Researcher: How does a small protein grip a surface crowded with acidic side chains, where burying an unpaired charge is costly? The target is a Pseudomonas CdiI immunity protein domain-containing protein.

Target sequence: MKPKPSMMPLIGLLFVFNIENVCDERREEVIVSKNINIDSELSELFDILLRPEFLRYPLGAQDKYIETINYYLEVGDAFDDLFEDMDTYFDQEIHDQRHFMEVLLSCLKRYQSESAPEF

Starting minibinder: SASLEEIKREVKVVKGEPKASSKELKKLYKKLLNQYYRAKRSGEGMEEVKRLLYELLRVAERNGDRKAAELIERLYNRIQ

Structure prediction before any mutation:
Amino acid sequence: MKPKPSMMPLIGLLFVFNIENVCDERREEVIVSKNINIDSELSELFDILLRPEFLRYPLGAQDKYIETINYYLEVGDAFDDLFEDMDTYFDQEIHDQRHFMEVLLSCLKRYQSESAPEF
Amino acid sequence: SASLEEIKREVKVVKGEPKASSKELKKLYKKLLNQYYRAKRSGEGMEEVKRLLYELLRVAERNGDRKAAELIERLYNRIQ
Repeated sequence: MKPKPSMMPLIGLLFVFNIENVCDERREEVIVSKNINIDSELSELFDILLRPEFLRYPLGAQDKYIETINYYLEVGDAFDDLFEDMDTYFDQEIHDQRHFMEVLLSCLKRYQSESAPEF
Repeated sequence: SASLEEIKREVKVVKGEPKASSKELKKLYKKLLNQYYRAKRSGEGMEEVKRLLYELLRVAERNGDRKAAELIERLYNRIQ
């Protein structure tokens, strides 16, 4: 049996949206302007703010983030512990936390695929 | 996203509360942050945004909510 991955790194991955992350006006405007409960707008938000930071991690770390999200989705976690401690810039409440994480997972997999070198 | 008229009514509600929760103040702050950027783009409504931020700042200060007050004041100070 593989040991269950820690959820703590996901707090760091999502810190870009934390209200205590002092950021410039451009980033603030992007975050507050999106409806995070609409998949295309949430995906766009991840593309703008999360993708550059994610791709700077080594591939092993990228894989670990993806593995962790996939594990907790598979075991039926609601992600309450993750979001309860998070004060975000989001203008809306997250209506479906599992779906939020499903969109995130899909985006992270896509970023890896799109950034792979072609040789 | 909430209109300025809706936000104005919500600020009036929290002004009447003995002690609004930090969560309520932060939600109104985020709504006003959205309106700040809308006013920046349109060139209209910034005076009302600033006024509502000042009113909300006074509520946060009255409640002793230093974290909310710091967020609100930072935005308030960006406006003329």

Modeller: Binder helices 2 and 4 face an acidic target helix and nearby loops. All structures and binding effects here are computed, not measured.

Researcher: Round one changes binder lysine 26 to phenylalanine, tyrosine 37 to phenylalanine and arginine 74 to valine. Lys26 pairs with target Asp87, while Tyr37 and Arg74 bond to target Glu28. Does this undermine the starting design, our incumbent?

Modeller: Yes, predicted binding weakens, and no reliable pose emerges. Losing two salt bridges may be responsible.

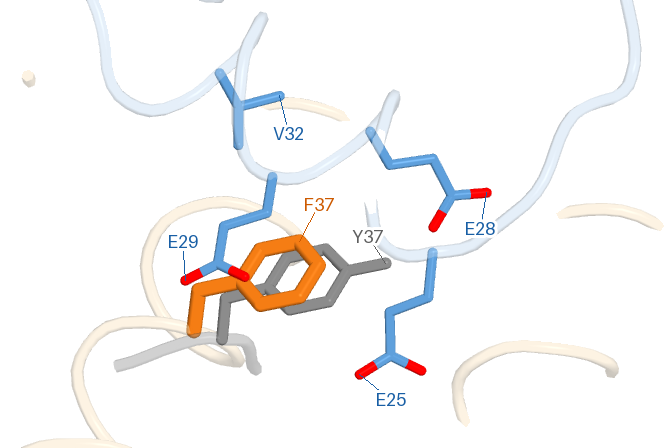
Tyrosine 37 to phenylalanine near target Glu25, Glu28, Glu29 and Val32, with the old side chain gray, the new orange and target residues blue. Only one of the repeated predictions is pictured each time, with dashes for its possible hydrogen bonds; some don't hold up in repeat predictions, and the text doesn't count them.

Researcher: Take lysine 31 to threonine, tyrosine 37 to phenylalanine and arginine 41 to aspartate. Lys31 grazes target Asp91, and Arg41 pairs with target Glu29. Does this bind less well?

Modeller: No, about as well in the prediction, so the incumbent stays. Phe37 adds packing against target Val32, perhaps offsetting Asp41's like charge beside Glu29.

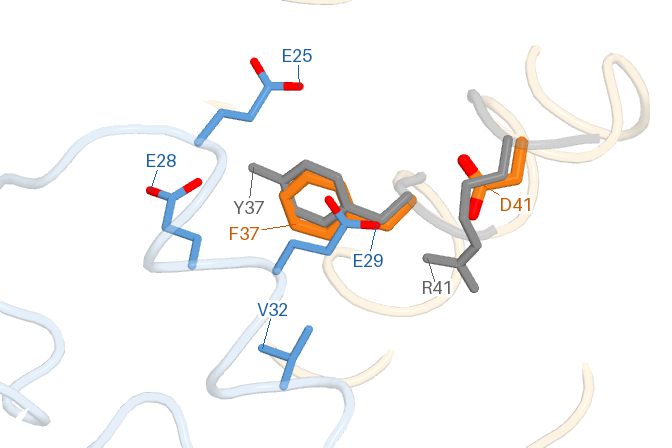
Tyrosine 37 to phenylalanine and arginine 41 to aspartate, near target Glu28, Glu29 and Val32.

Researcher: Lysine 26 to phenylalanine alone removes the salt bridge to target Asp87. Should I worry?

Modeller: Yes, binding is predicted to worsen, with no dependable pose. A neutral ring probably cannot replace that charge pairing.

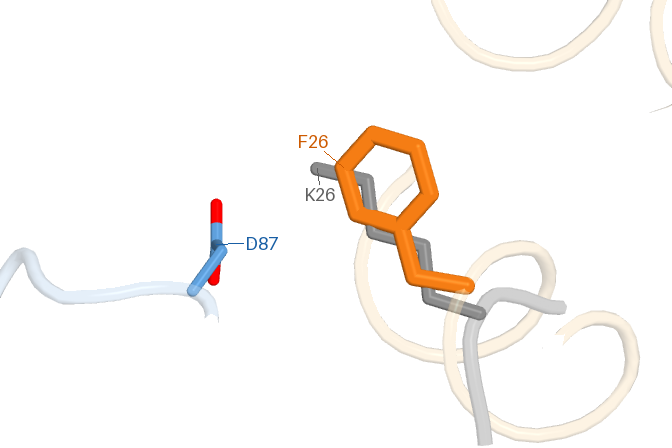
Lysine 26 to phenylalanine beside target Asp87.

Researcher: Consider lysine 31 to tyrosine, tyrosine 36 to phenylalanine and leucine 71 to tyrosine. Tyr36 hydrogen-bonds to target Glu25, and Leu71 rests against target Ile19. Is this worse?

Modeller: Yes, it is predicted to be worse, and its placement is uncertain. The missing hydroxyl at 36 or added bulk at 71 could contribute.

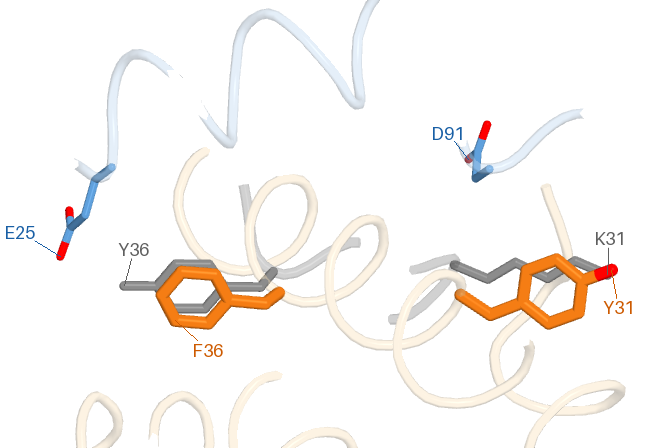
Lysine 31 to tyrosine and tyrosine 36 to phenylalanine, with target Asp91 and Glu25.

Researcher: Tyr37 lies across target Glu25, Glu28 and Glu29, hydrogen-bonding to Glu28 and the Glu25 backbone. Does tyrosine 37 to phenylalanine alone undermine the incumbent?

Modeller: No, it keeps pace in the prediction, though it isn't adopted. Both hydrogen bonds go, but the ring keeps its packing and reaches target Val32, suggesting the hydroxyl is dispensable.

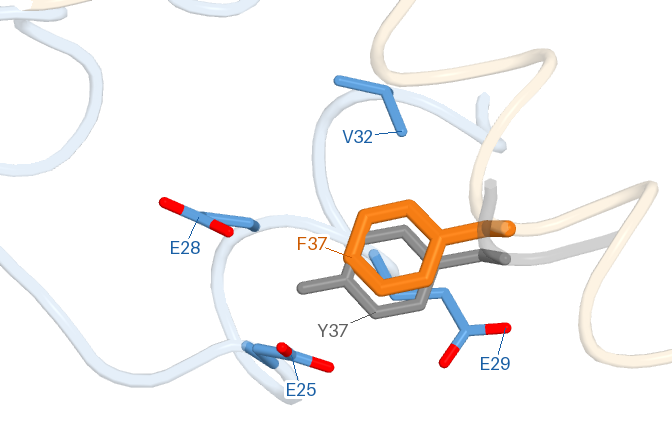
Tyrosine 37 to phenylalanine among target Glu25, Glu28, Glu29 and Val32.

Researcher: Next come tyrosine 29 to histidine, lysine 30 to asparagine and lysine 31 to tryptophan. Tyr29 contacts target Ile19, Lys30 bonds to the target backbone at Thr88 and Phe90, and Lys31 skims target Asp91. Does this bind less well?

Modeller: No, it is predicted to bind far better and becomes the incumbent. His29 hardly reaches Ile19, but Asn30 keeps both backbone bonds, and Trp31 lies against Asp91 and bonds to its backbone. Binder Asn34 also gains a bond to Asp91. The loop seems more firmly held, though this round cannot apportion credit.

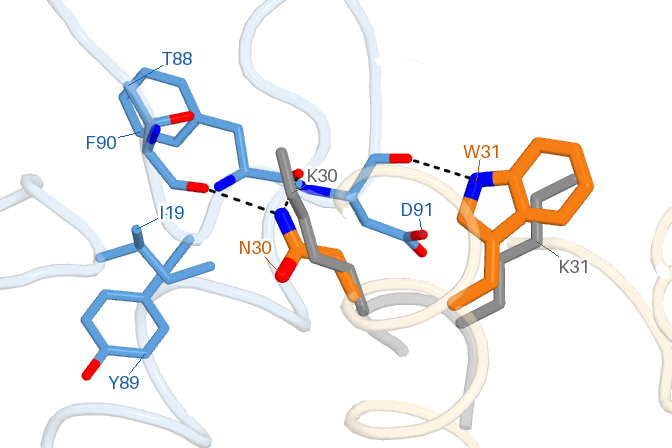
Lysine 30 to asparagine and lysine 31 to tryptophan, beside target Thr88 through Asp91.

Researcher: I'm worried about valine 13 to isoleucine, asparagine 30 to lysine and asparagine 34 to arginine. Val13 has no steady contact, Asn30 holds the target loop, and Asn34 touches target Val32 and Asp91. Should I be?

Modeller: Yes, predicted binding worsens greatly. Arg34 forms a salt bridge with Asp91 but leaves Val32, and Lys30 lacks the Phe90 bond. Added charge may not repay a poorer fit.

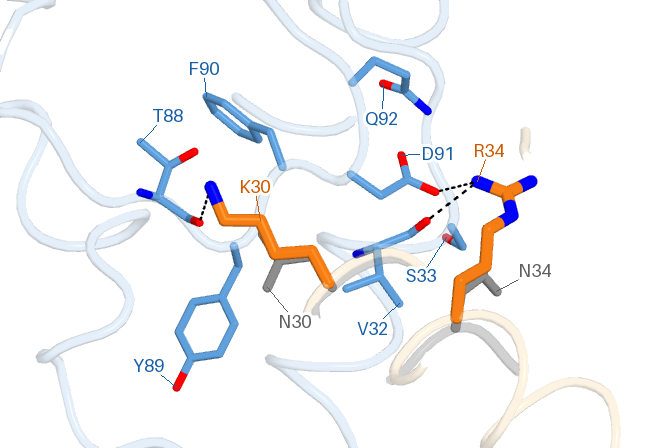
Asparagine 30 to lysine and asparagine 34 to arginine, near target Val32, Phe90 and Asp91.

Researcher: Try asparagine 30 to aspartate, tyrosine 37 to glutamate and lysine 67 to valine. Besides the loop bonds and ring packing, this involves Lys67's salt bridge to target Glu20. Is it worse?

Modeller: Yes, far worse as modelled, with no trustworthy pose. The new acids probably repel this surface, and aspartate cannot donate hydrogen bonds as asparagine does.

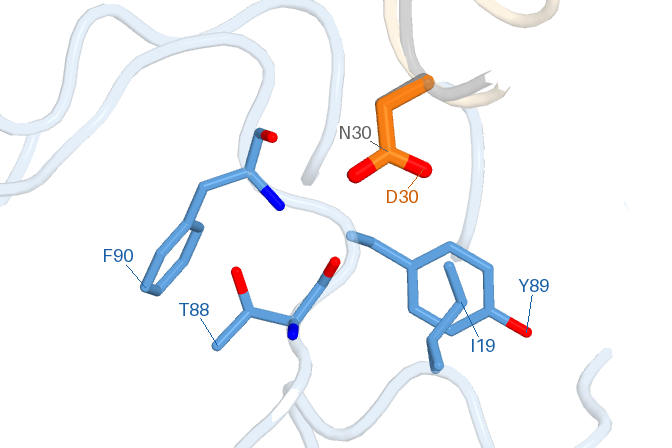
Asparagine 30 to aspartate, overlaid on the incumbent's pose near target Thr88, Tyr89 and Phe90.

Researcher: What about tyrosine 36 to histidine, tyrosine 37 to phenylalanine and arginine 78 to glutamate? All three contact target Glu25, and Arg78 also pairs with target Glu28. Does this undermine the incumbent?

Modeller: Yes, severely, in the prediction. His36 keeps its hydrogen bond and Phe37 its packing, so I suspect Glu78, which trades two salt bridges for like charge near Glu25.

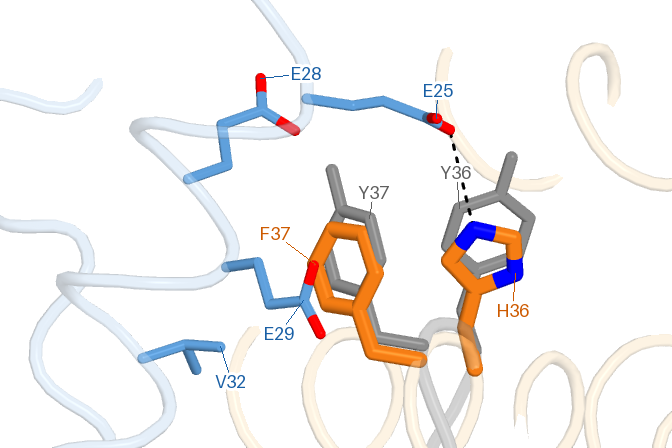
Tyrosine 36 to histidine and tyrosine 37 to phenylalanine, near target Glu25 and Glu28.

Researcher: Now take serine 1 to asparagine, asparagine 34 to alanine and arginine 78 to leucine. Ser1 only brushes target Asp91 and Gln92, while Asn34 bonds to Asp91 and Arg78 to the target glutamates. Does this bind less well?

Modeller: Yes, much less well, the model predicts, without settling on a pose. Neither Ala34 nor Leu78 can supply the polar side-chain contacts lost.

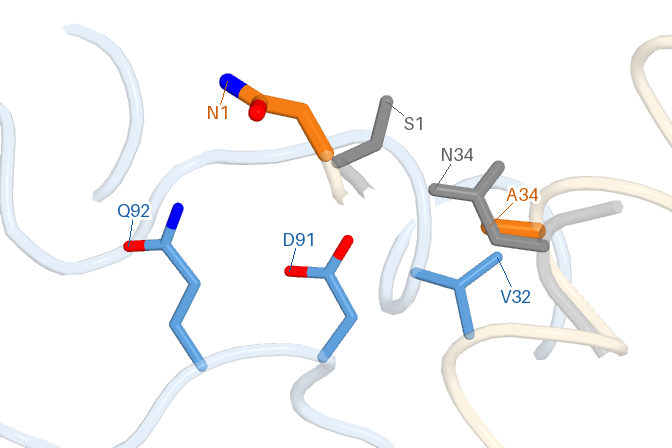
Serine 1 to asparagine and asparagine 34 to alanine, with target Val32, Asp91 and Gln92.

Researcher: Asparagine 30 to valine, leucine 71 to phenylalanine and arginine 78 to isoleucine alter the contacts with the target's loop backbone, Ile19 and glutamates. Might that wreck binding?

Modeller: Yes, a large loss is predicted. Val30 only packs against target Tyr89, Ile78 scarcely reaches Glu25, and Phe71 adds target Glu20. That extra packing apparently cannot replace hydrogen bonds and salt bridges.

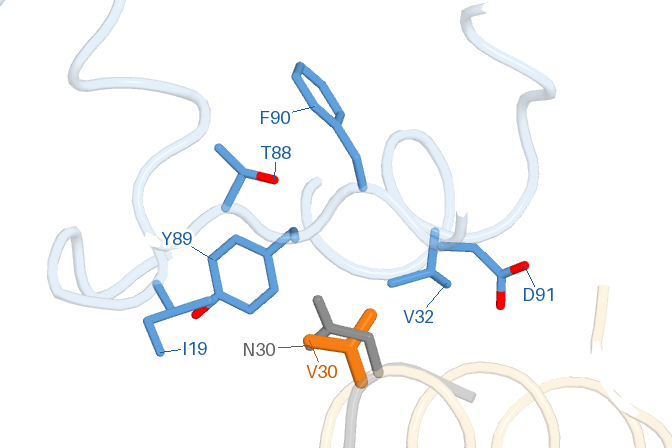
Asparagine 30 to valine near target Thr88, Tyr89 and Phe90.

Researcher: Consider leucine 33 to glutamate, asparagine 34 to serine and lysine 67 to glutamate. Leu33 sits against target Glu28 and Tyr89, Asn34 against Val32 and Asp91, and Lys67 pairs with Glu20. Is this worse?

Modeller: Yes, predicted binding is far worse, and the pose is unresolved. Both new glutamates would face target acids, making repulsion plausible.

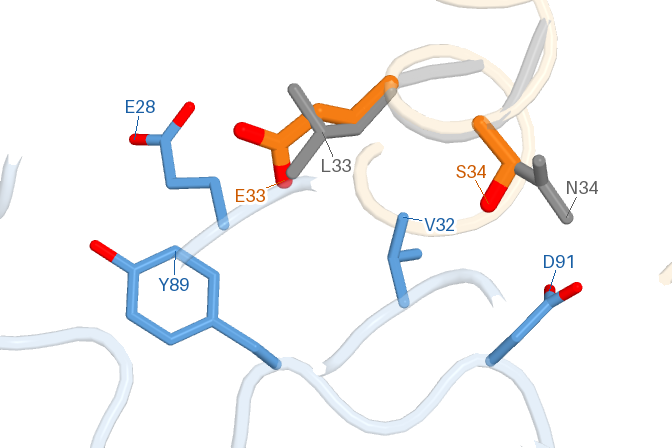
Leucine 33 to glutamate and asparagine 34 to serine, overlaid on the incumbent's pose near target Glu28, Val32, Tyr89 and Asp91.

Researcher: Do asparagine 30 to glutamine, asparagine 34 to glycine and arginine 78 to leucine undermine the incumbent's hold on the target loop and glutamates?

Modeller: Yes, heavily, as computed. Gln30 bonds to the target backbone at Tyr89 instead of Thr88 and Phe90, so the amide's reach may matter. However, Gly34 and Leu78 also lose most contact, and binder Tyr36 loses its Glu25 bond.

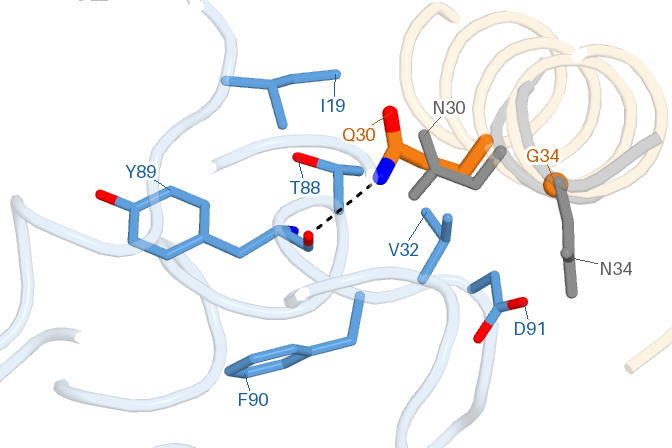
Asparagine 30 to glutamine and asparagine 34 to glycine, near target Val32, Tyr89 and Asp91.

Researcher: Tyrosine 37 to histidine shrinks the ring lying across three target glutamates. Does it bind less well?

Modeller: Yes, predicted binding drops. His37 still hydrogen-bonds to Glu28 but loses its packing there and the Glu25 backbone bond. Since phenylalanine manages without hydrogen bonds, reduced packing is the likelier cause.

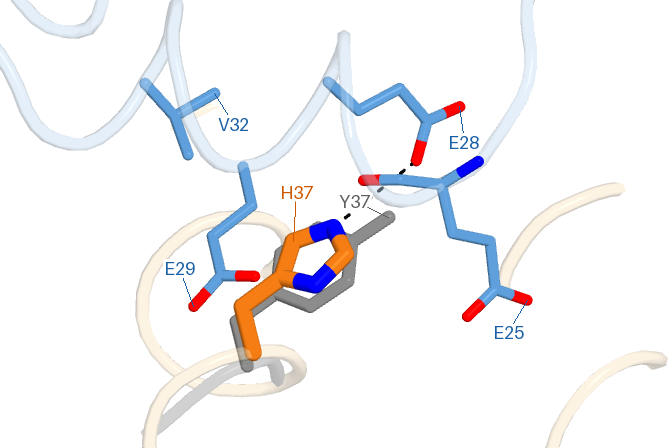
Tyrosine 37 to histidine among target Glu25, Glu28 and Glu29.

Researcher: Asn30 bonds to the target backbone at Thr88 and Phe90. Should asparagine 30 to lysine alone worry me?

Modeller: Yes, binding is predicted to worsen sharply. Lys30 touches target Ile19 but loses the Phe90 bond, while binder Lys26 and Trp31 lose packing on target Asp87 and Asp91. The compact amide seems to seat the loop better. Lysine makes both bonds in the starting design, so its neighbours probably matter too.

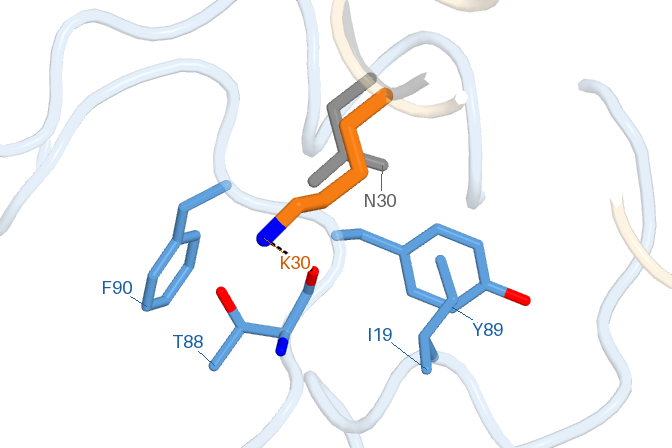
Asparagine 30 to lysine beside target Ile19, Thr88 and Phe90.

Researcher: In this incumbent, Tyr37 still hydrogen-bonds to target Glu25 and Glu28. Is tyrosine 37 to phenylalanine worse here?

Modeller: No, it is predicted to be better and becomes the incumbent. Phe37 adds target Val32, and binder Tyr36 gains packing against Glu25. Similar changes give no gain in the starting design, and the contacts don't explain the difference.

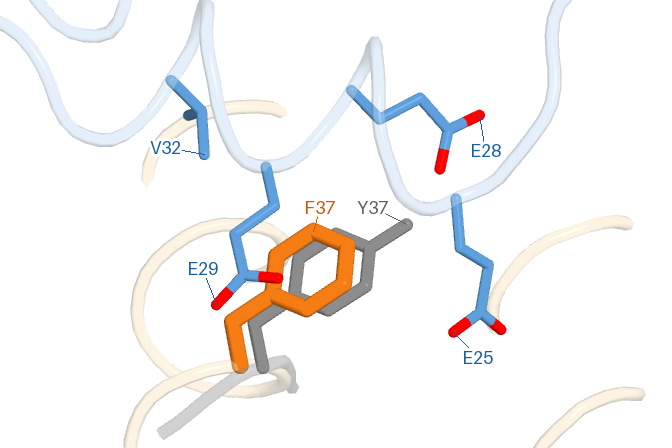
Tyrosine 37 to phenylalanine against target Glu25, Glu28, Glu29 and Val32.

Researcher: Take asparagine 30 to lysine, phenylalanine 37 to tyrosine and aspartate 65 to serine. Asn30 holds the target loop, Phe37 covers the target helix, and Asp65 has no lasting contact. Does this undermine the incumbent?

Modeller: Yes, greatly, by prediction. Tyr37 regains its hydrogen bonds, but Lys30 contacts only the Thr88 backbone. The two earlier single substitutions suggest both reversions contribute.

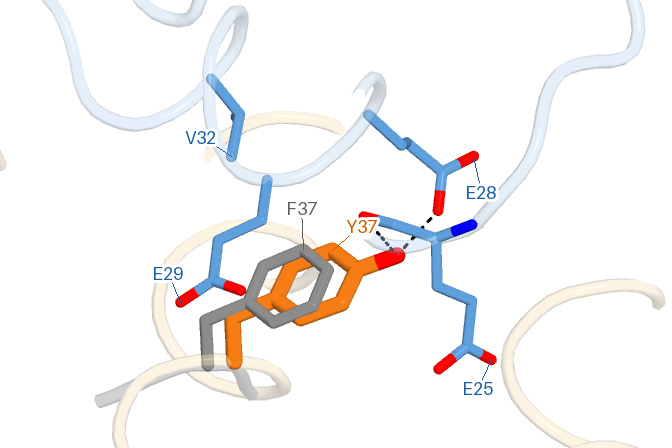
Phenylalanine 37 to tyrosine near target Glu25, Glu28, Glu29 and Val32.

Researcher: Which design comes out best?

Modeller: The one carrying His29, Asn30, Trp31 and Phe37. It has a confidently modelled interface and is predicted to bind far better than the start.

Final sequence: SASLEEIKREVKVVKGEPKASSKELKKLHNWLLNQYFRAKRSGEGMEEVKRLLYELLRVAERNGDRKAAELIERLYNRIQ

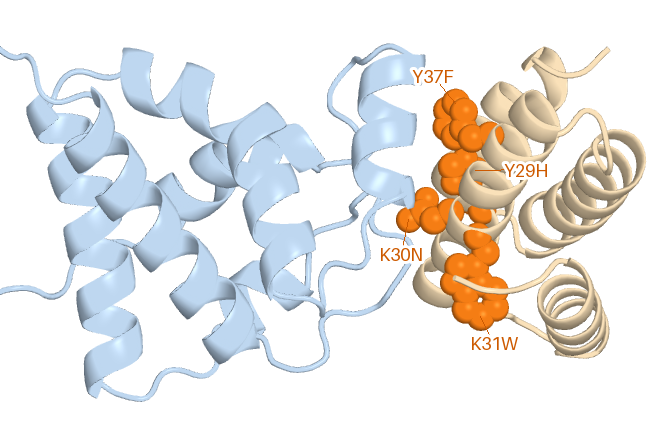
The final complex, with the target pale blue, the binder pale orange and side chains differing from the start as orange spheres.

Researcher: What does this target want?

Modeller: The predictions favor a short amide at binder position 30, bonding to the target backbone at Thr88 and Phe90, and a nonpolar ring at 37, covering target Glu25, Glu28, Glu29 and Val32. They also favor Lys26 beside target Asp87.

Other support comes only from combined substitutions: Trp31 and Asn34 at target Asp91, Leu33 against Tyr89, Tyr36 at Glu25, Leu71 against Ile19, Lys67 at Glu20, and Arg78 pairing with Glu25 and Glu28.

Predicted binding generally suffers when acids face target acids, though Asp41 is tolerated in one combination. Avoid trading salt bridges for hydrophobic side chains, putting histidine at 37, or restoring lysine at 30 merely because the target is negative.